Engineer: The target is killer suppression protein HigA from Burkholderiales: MGLEVAFRSKELRSTCESPAKAKRELGEGAAAALRRYLADLEAAETVAELVEMGLDFENCGSKVGLIRFGLSEGRHLYCEVNHQHVPMSGEAVDWSKVSRLKVIHIGGDL

The starting antibody Fv, numbered sequentially along its heavy chain (HC) and light chain (LC), is: VH: QVQLVQSGAEVKKPGASVKVSCKAFGYTFTKYFMHWVRQAPGQGLEWVGWIRISRGKTNYAQKFQGRVTMTRDTSISTAYMELSRLRSDDTAVYYCARHSMKEPHEFIWGQGTMVTVSS VL: DIQMTQSPSSVSASVGDRVTIACRASESILNYLNWYQQRPGKAPQLLIYAASKLESGVPSRFSGSGSGTDFTLTINSLQPEDFATYYCQQYLDYPLTFGGGTKLEIK

This is the structural model for those sequences.
Amino acid sequence: MGLEVAFRSKELRSTCESPAKAKRELGEGAAAALRRYLADLEAAETVAELVEMGLDFENCGSKVGLIRFGLSEGRHLYCEVNHQHVPMSGEAVDWSKVSRLKVIHIGGDL
Amino acid sequence: QVQLVQSGAEVKKPGASVKVSCKAFGYTFTKYFMHWVRQAPGQGLEWVGWIRISRGKTNYAQKFQGRVTMTRDTSISTAYMELSRLRSDDTAVYYCARHSMKEPHEFIWGQGTMVTVSS
Amino acid sequence: DIQMTQSPSSVSASVGDRVTIACRASESILNYLNWYQQRPGKAPQLLIYAASKLESGVPSRFSGSGSGTDFTLTINSLQPEDFATYYCQQYLDYPLTFGGGTKLEIK
């Protein structure tokens, strides 16, 4: 099954699953980048594997387990860990045990 | 030197299965994806799917779902593609191609394996 | 799925000619486009990646242009070894898809 991606809302899901809606809402560049990231997420089984595969994401220091992927022109795909309890190794998230993410925002800075 | 060496040509009857192998040389086999792409005689190229070598996760094109199985044996650096319930329109050269997300444009191709399906 | 439409399907040309080949994606793929050359009985060989970047070892008479949905491969001053089939391929999303090919034949 691999890394599971859920959505905070029906609107976010619709944007991720409809290239036409993504293009309309985000513009061509950000929509294509979003599509690429979603394909990459499908290829991984844990978030740690994204790093192994050469993908970068940013930890958002405002919330434990909140990360973002750059789309274009200051816009990002924001995801949070979607486990009942965030897997931890000491004070850091244990990304090797994170297999569920939730898309919570697509757009400018939170 | 990075190289992919595929198994030899196969002739099969409709309804049979074929398993093509792709042996990798010259790189860390487990750090990459292996794609399979086919080309019918005189036709263009068609993506069959990929396997992530390290974990064995697969992604198949919709038209092959249920008929293709991709596997690997990391002890001998070899990837496999098995296609079942063969039809005459499965006649094609089947290529393996190494790929990584770090260099997403770069595919390193095997020499191809001709699979002929005929009565 | 992202459909790739390639034209023309064949071209007859002479050594020294300038040849252009077009590729159109059914939706934007930015610059996630490869151009391949394929000789009979051989695997495809990469010429151009990222729509316009020349692969190492490929002669400078090959060039690529375009972004979004419309792309062009140009061969300036055609050489005898350039008679082959050419394919575009998008690598933005799965399934990976290829143009139908353009066969370049000697006139």

Analyst: All structures and binding effects here are computed predictions, not laboratory measurements.

Engineer: HC R52 forms salt bridges with target E49 and E52 and touches M53, while HC S100 has no stable contact. Is HC R52Y/S100T likely to reinforce the interaction?

Analyst: No, it likely undermines it. The variant cannot be placed reliably on the target. Losing a positive charge beside two glutamates is a plausible cause, though S100T may contribute.

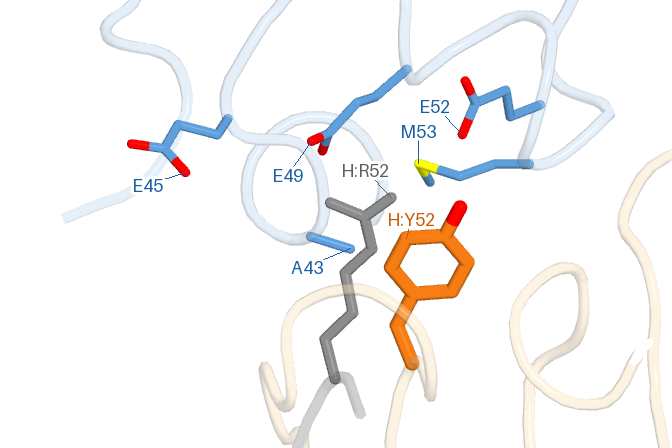
HC R52Y near target E49, E52 and M53, with the old side chain gray, the new one orange and target residues blue. Throughout, dashed lines are the polar contacts of just the one model drawn; some don't hold up in repeat predictions, and the text doesn't count them.

Engineer: LC Y94 rests on target A39. Does LC Y94P damage the interface?

Analyst: Yes, binding likely suffers, and no dependable pose emerges. Proline removes the aromatic ring and restricts the backbone, either of which could unsettle CDR-L3.

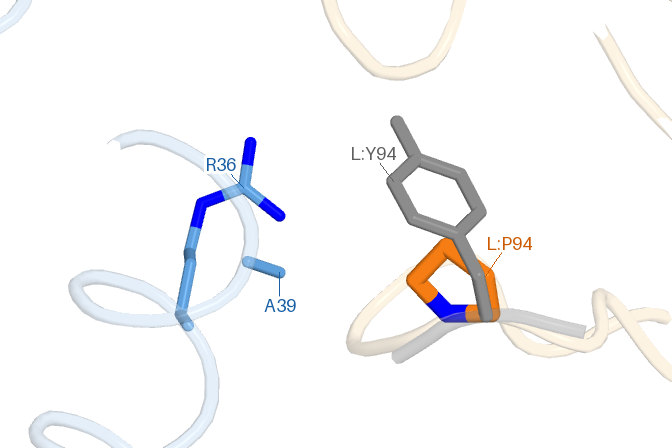
LC Y94P near target R36 and A39.

Engineer: The LC Y91 backbone hydrogen-bonds to target R36. Pairing LC Y91N with HC R52Y, at the salt-bridging arginine, would impair recognition. True?

Analyst: True, recognition is predicted to be impaired, and the binding geometry is uncertain. Both variants containing R52Y fare worse, but neither isolates it.

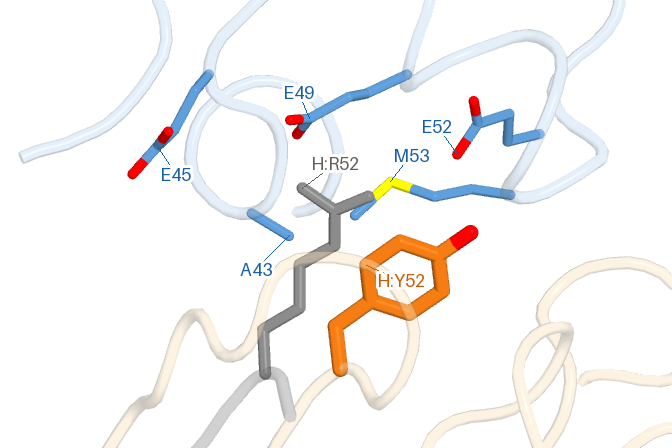
HC R52Y near target E45, E49 and E52.

Engineer: HC M101, in CDR-H3, lies against target D40, M53 and L55. How would you characterise HC M101L?

Analyst: Greatly improved predicted binding makes this the current lead. Leucine meets target A43, A44 and M53, and HC R52 and S54 gain bonds to target E45, although HC R55 and K102 each lose a polar contact. The branched side chain may fit this nonpolar patch better, letting CDR-H2 resettle.

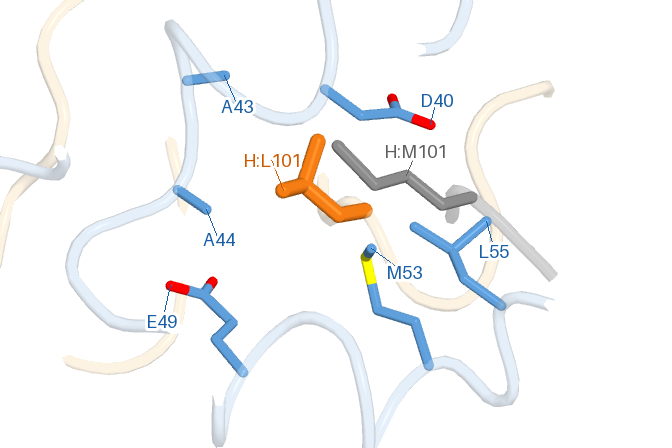
HC M101L among target D40, A43, A44 and M53.

Engineer: LC D93 forms a salt bridge with target R35, and LC P95 has no lasting contact. Does LC D93L/P95D strengthen the hold?

Analyst: Yes, modelled binding strengthens, and this becomes the current lead. LC L93 lies against target R35, while LC D95 remains unengaged. LC Y94 gains hydrogen bonds to target R36 and D40, so the pair may help by repositioning the loop.

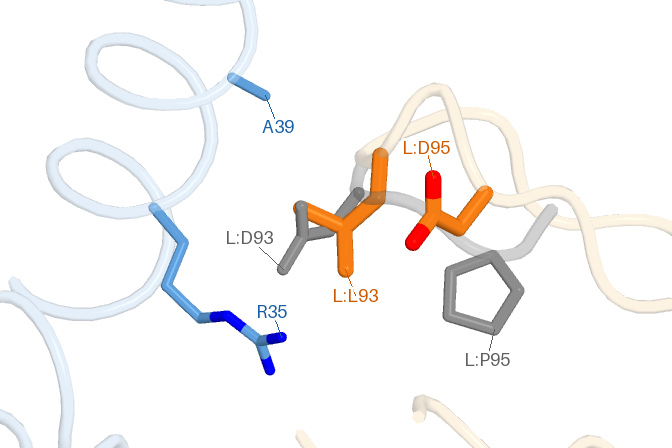
LC D93L/P95D with target R35 and A39.

Engineer: HC L101 now touches target M53, and HC K102 touches target E52. Is HC L101G/K102R predicted to give tighter binding, and so worth synthesizing?

Analyst: Probably not; predicted binding looks unchanged, so the current lead stays. Glycine only grazes target M53, but HC R102 makes a backbone hydrogen bond with that residue and contacts target G54. Gains and losses may cancel.

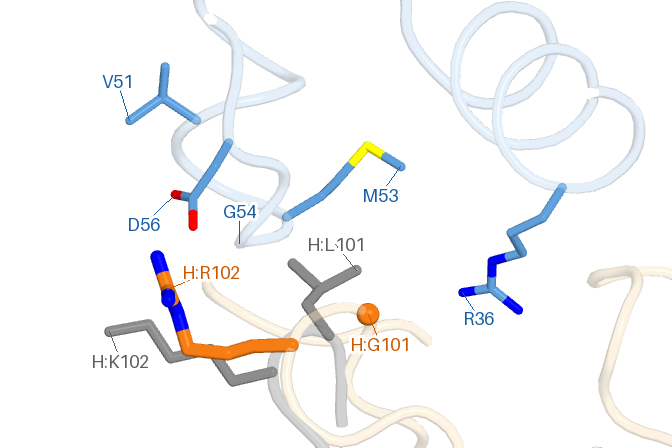
HC L101G/K102R near target M53 and G54, with the old binder laid onto the new pose.

Engineer: HC F33 contacts target A43, and LC Y91 still bonds to target R36 through its backbone. Is HC F33L/LC Y91G likely to reinforce the interaction?

Analyst: Yes, it is likely reinforced, and both replacements join the current lead. HC L33 has no steady contact, LC G91 keeps the backbone bond, and HC R52 now leans on target E45. Smaller side chains may give the loops room, but the contacts do not clearly explain the gain.

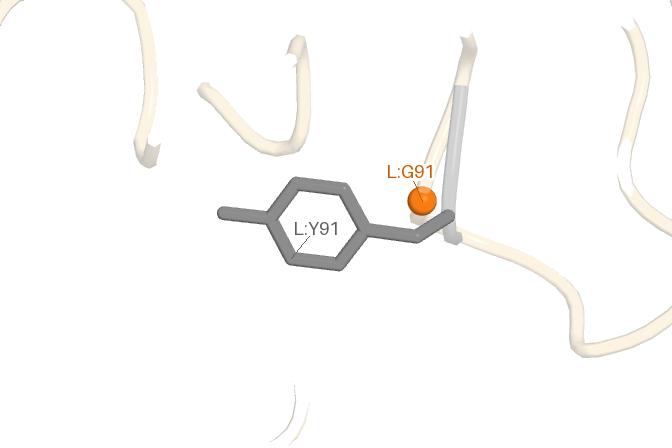
LC Y91G, with no target residue near enough to draw.

Engineer: HC K57 hydrogen-bonds to the target E42 backbone, and HC K102 sits against target E52. Does HC K57M/K102R damage the interface?

Analyst: Yes, binding likely suffers. HC R102 keeps the contact with target E52, while HC M57 touches target G2. Methionine's side chain cannot donate lysine's hydrogen bond, which makes it the likelier cause.

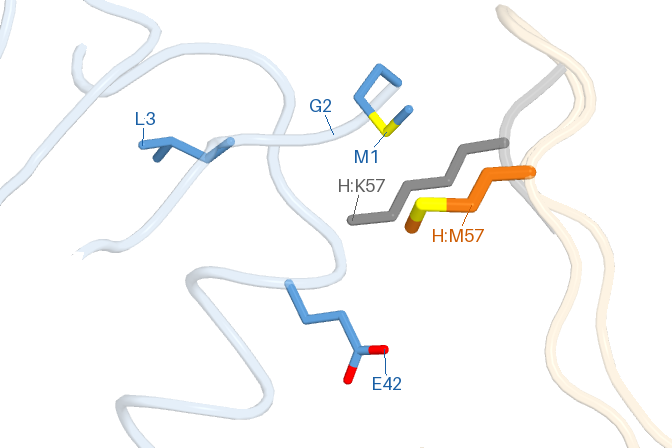
HC K57M near target G2 and E42.

Engineer: HC S54 hydrogen-bonds to target E45, while HC R55 forms a salt bridge with it and also contacts target M1. HC S54H/R55L would impair recognition. True?

Analyst: Not true; recognition is expected to improve, making this the current lead. Histidine both bonds to and presses against target E45, while leucine retains the packing and backbone bond there. A closer fit around the glutamate may outweigh the lost salt bridge.

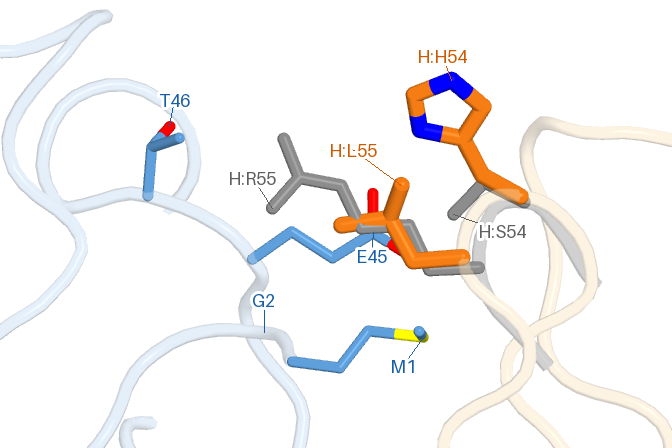
HC S54H/R55L near target M1 and E45.

Engineer: LC G91 reaches target R36 through its backbone. How would you characterise LC G91L?

Analyst: Computed binding is about unchanged, so glycine stays. Leucine keeps the same hydrogen bond, which apparently needs no particular side chain.

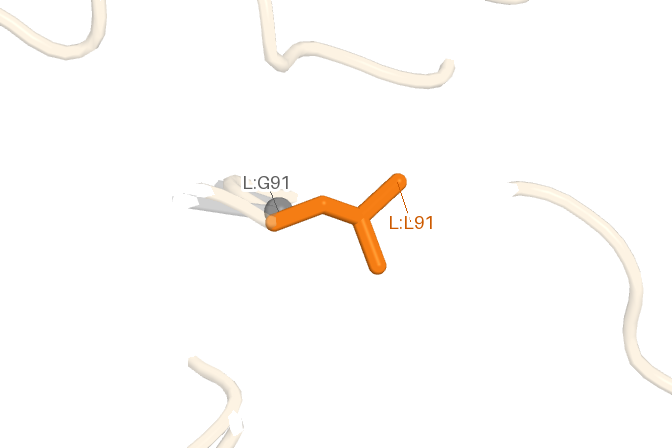
LC G91L, with no target residue within drawing range.

Engineer: HC N59 only brushes target E42. LC Y94 hydrogen-bonds to target R36 and D40 and lies over A39 and A43. Does HC N59Y/LC Y94D strengthen the hold?

Analyst: No, predicted binding gets much weaker, with no trustworthy pose. Aspartate removes the ring and could repel target D40, though the bulkier HC Y59 may share the blame.

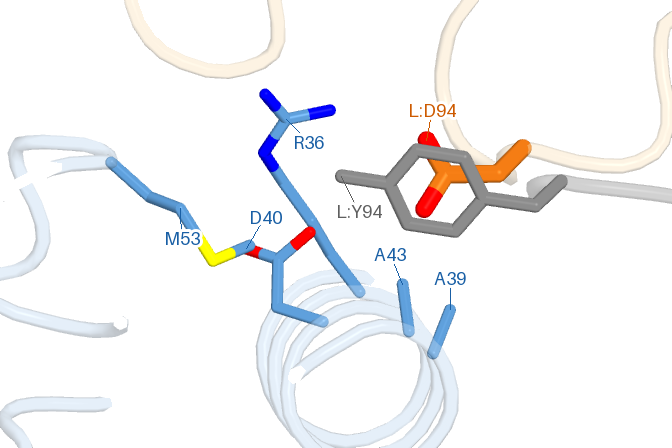
LC Y94D among target R36, A39, D40 and A43.

Engineer: HC K57 bonds to the target E42 backbone. Is HC K57R worth synthesizing if I am selecting for tighter predicted binding?

Analyst: Probably not; modelled binding looks unchanged, and lysine stays. Arginine keeps that bond and adds others to the backbone of target M1 and L3. That chain end may be too mobile for them to help.

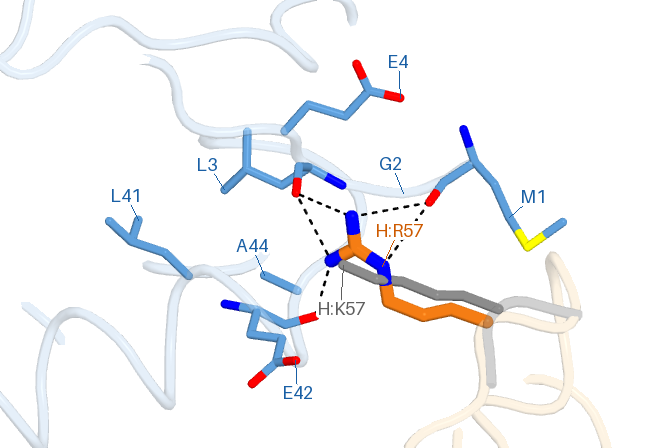
HC K57R near target M1, L3 and E42.

Engineer: HC L55 rests against target E45 and bonds to it through the backbone. Is HC L55Y likely to reinforce the interaction?

Analyst: No, it is likely undermined. Tyrosine touches target M1 and E45 and bonds to the A44 backbone, but the hydrogen bond to E45 disappears. The larger ring may disturb the loop's fit.

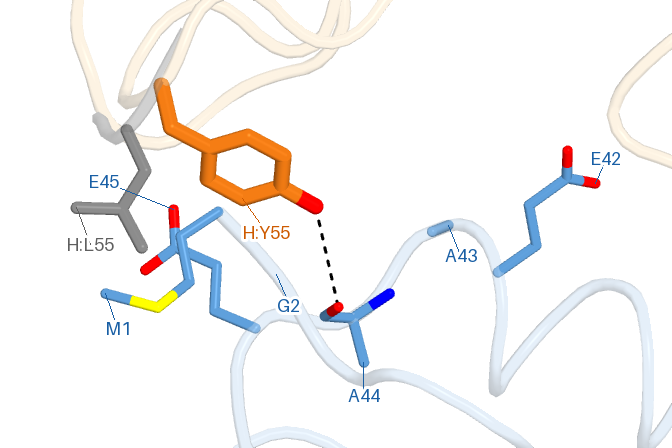
HC L55Y near target M1, A44 and E45.

Engineer: LC L93 lies against target R35. Does LC L93E damage the interface?

Analyst: Yes, binding likely suffers badly. Glutamate forms a salt bridge with target R35, but the pose shifts, and HC R52 leaves target A43 and E45 for D40. The new charge pair seems to cost better contacts elsewhere.

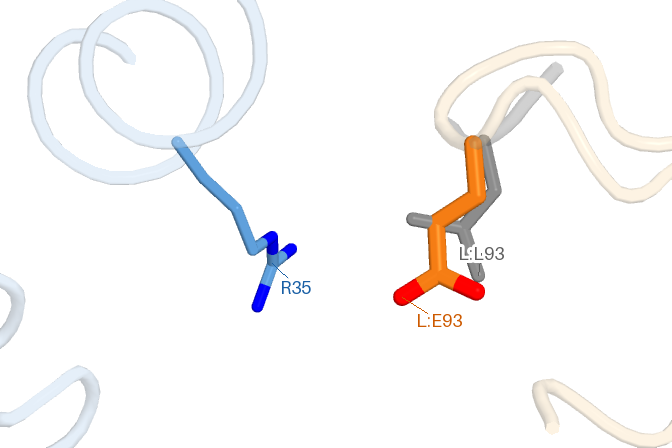
LC L93E beside target R35, with the old binder laid onto the new pose.

Engineer: HC L101 contacts target M53. HC L101G alone would impair recognition. True?

Analyst: True, predicted recognition is greatly impaired. Glycine scarcely reaches target M53 and G54, and HC R52 loses its salt bridge to target E45. Removing leucine probably leaves a gap. The earlier, neutral variant with this glycine also carried HC K102R and came from a different lead, and either might have cushioned the loss.

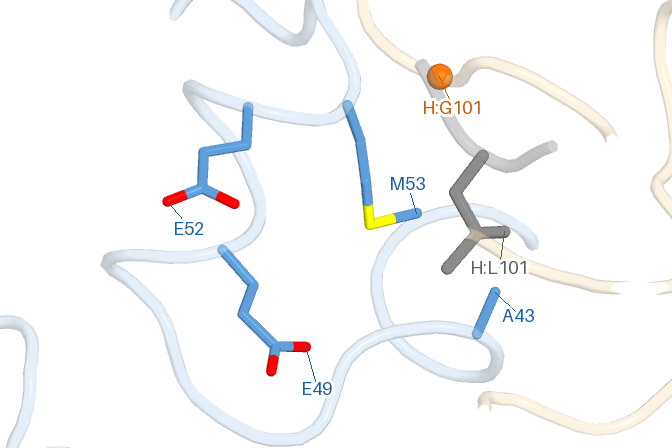
HC L101G near target A43, E49 and M53.

Engineer: HC L55 and LC G91 make backbone bonds to target E45 and R36, respectively. How would you characterise HC L55Y/LC G91A?

Analyst: Impaired binding is expected. Alanine preserves its bond, but tyrosine again loses the one to target E45, and HC R52 lets go of that glutamate too. This resembles L55Y alone, so tyrosine is the probable cause.

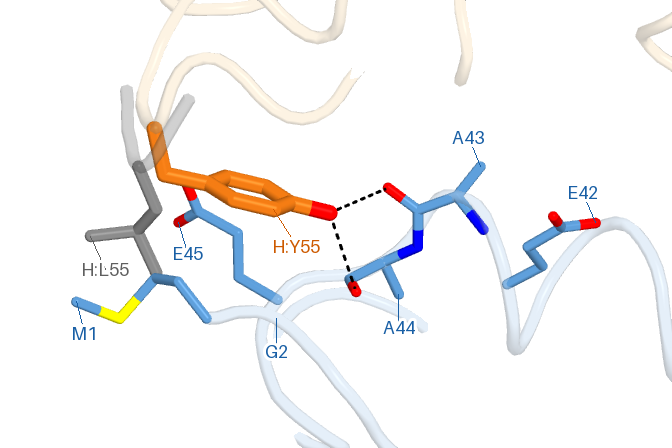
HC L55Y with target M1, A43 and E45.

Engineer: HC L55 sits on target E45, while LC Y94 spans target R36, A39, D40 and A43. Does HC L55R/LC Y94R strengthen the hold?

Analyst: No, computed binding gets weaker. HC R55 forms a salt bridge with target E45, and LC R94 with target D40. These may not repay the loss of tyrosine's broad contact, although the two replacements cannot be separated.

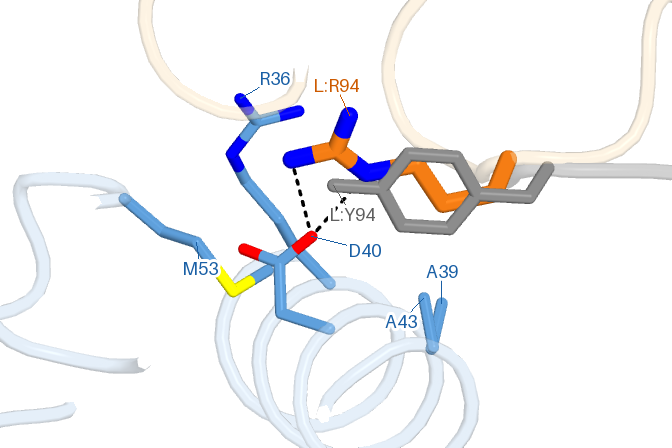
LC Y94R among target R36, A39, D40 and A43.

Engineer: LC E27 touches target P19 and forms a salt bridge with target R35, which LC L93 also contacts. Is LC E27Q/L93K expected to give tighter binding, making it worth synthesizing?

Analyst: No, it is predicted to bind far worse. Glutamine hydrogen-bonds to target R35, but lysine merely grazes target A39, and LC I2 loses contact with the arginine. Removing a negative charge and adding a positive one likely makes this site less hospitable to target R35.

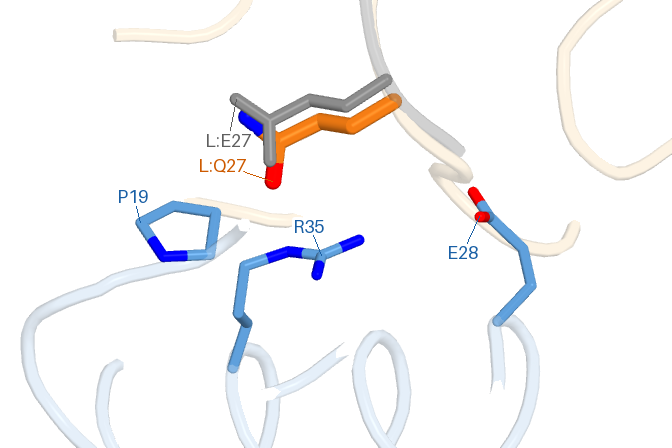
LC E27Q near target P19, E28 and R35.

Engineer: Which design is best overall?

Analyst: The one carrying HC F33L/S54H/R55L/M101L and LC Y91G/D93L/P95D, which is predicted to bind far better than the start: VH: QVQLVQSGAEVKKPGASVKVSCKAFGYTFTKYLMHWVRQAPGQGLEWVGWIRIHLGKTNYAQKFQGRVTMTRDTSISTAYMELSRLRSDDTAVYYCARHSLKEPHEFIWGQGTMVTVSS VL: DIQMTQSPSSVSASVGDRVTIACRASESILNYLNWYQQRPGKAPQLLIYAASKLESGVPSRFSGSGSGTDFTLTINSLQPEDFATYYCQQGLLYDLTFGGGTKLEIK

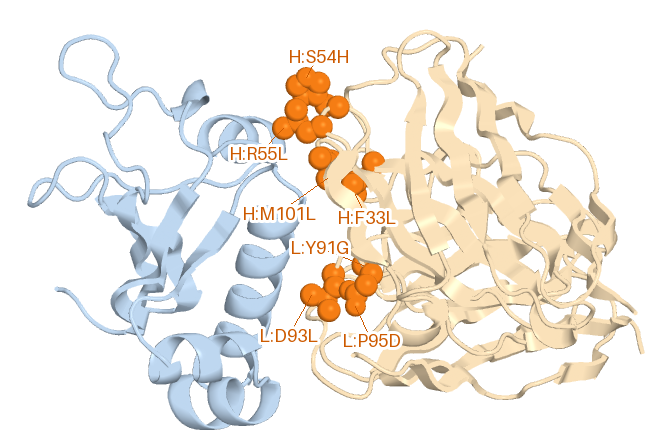
The final complex, with the target pale blue, the binder pale orange and side chains that differ from the start as orange spheres.

Engineer: What does this target want from a binder?

Analyst: At the target's acidic patch, the predictions favor HC R52 pairing with target E45 and E49, with HC H54 and L55 together fitting around target E45. They also favor a hydrogen-bond donor, lysine or arginine, at HC 57 for the target E42 backbone, and leucine at HC 101 against target M53.

Along the target helix from R35 to A43, they favor acidic LC E27 and nonpolar LC L93 around target R35, and LC Y94 for both packing and hydrogen bonds. LC 91 and 92 hold target R36 through their backbones, and glycine and leucine serve about equally at LC 91.

The predictions argue against tyrosine at HC 55, glycine alone at HC 101, charge at LC 93 and replacing LC Y94. Tyrosine at HC 52 also looks risky, though it appears only in paired replacements. Here, an added salt bridge is not expected to help if it costs the surrounding fit.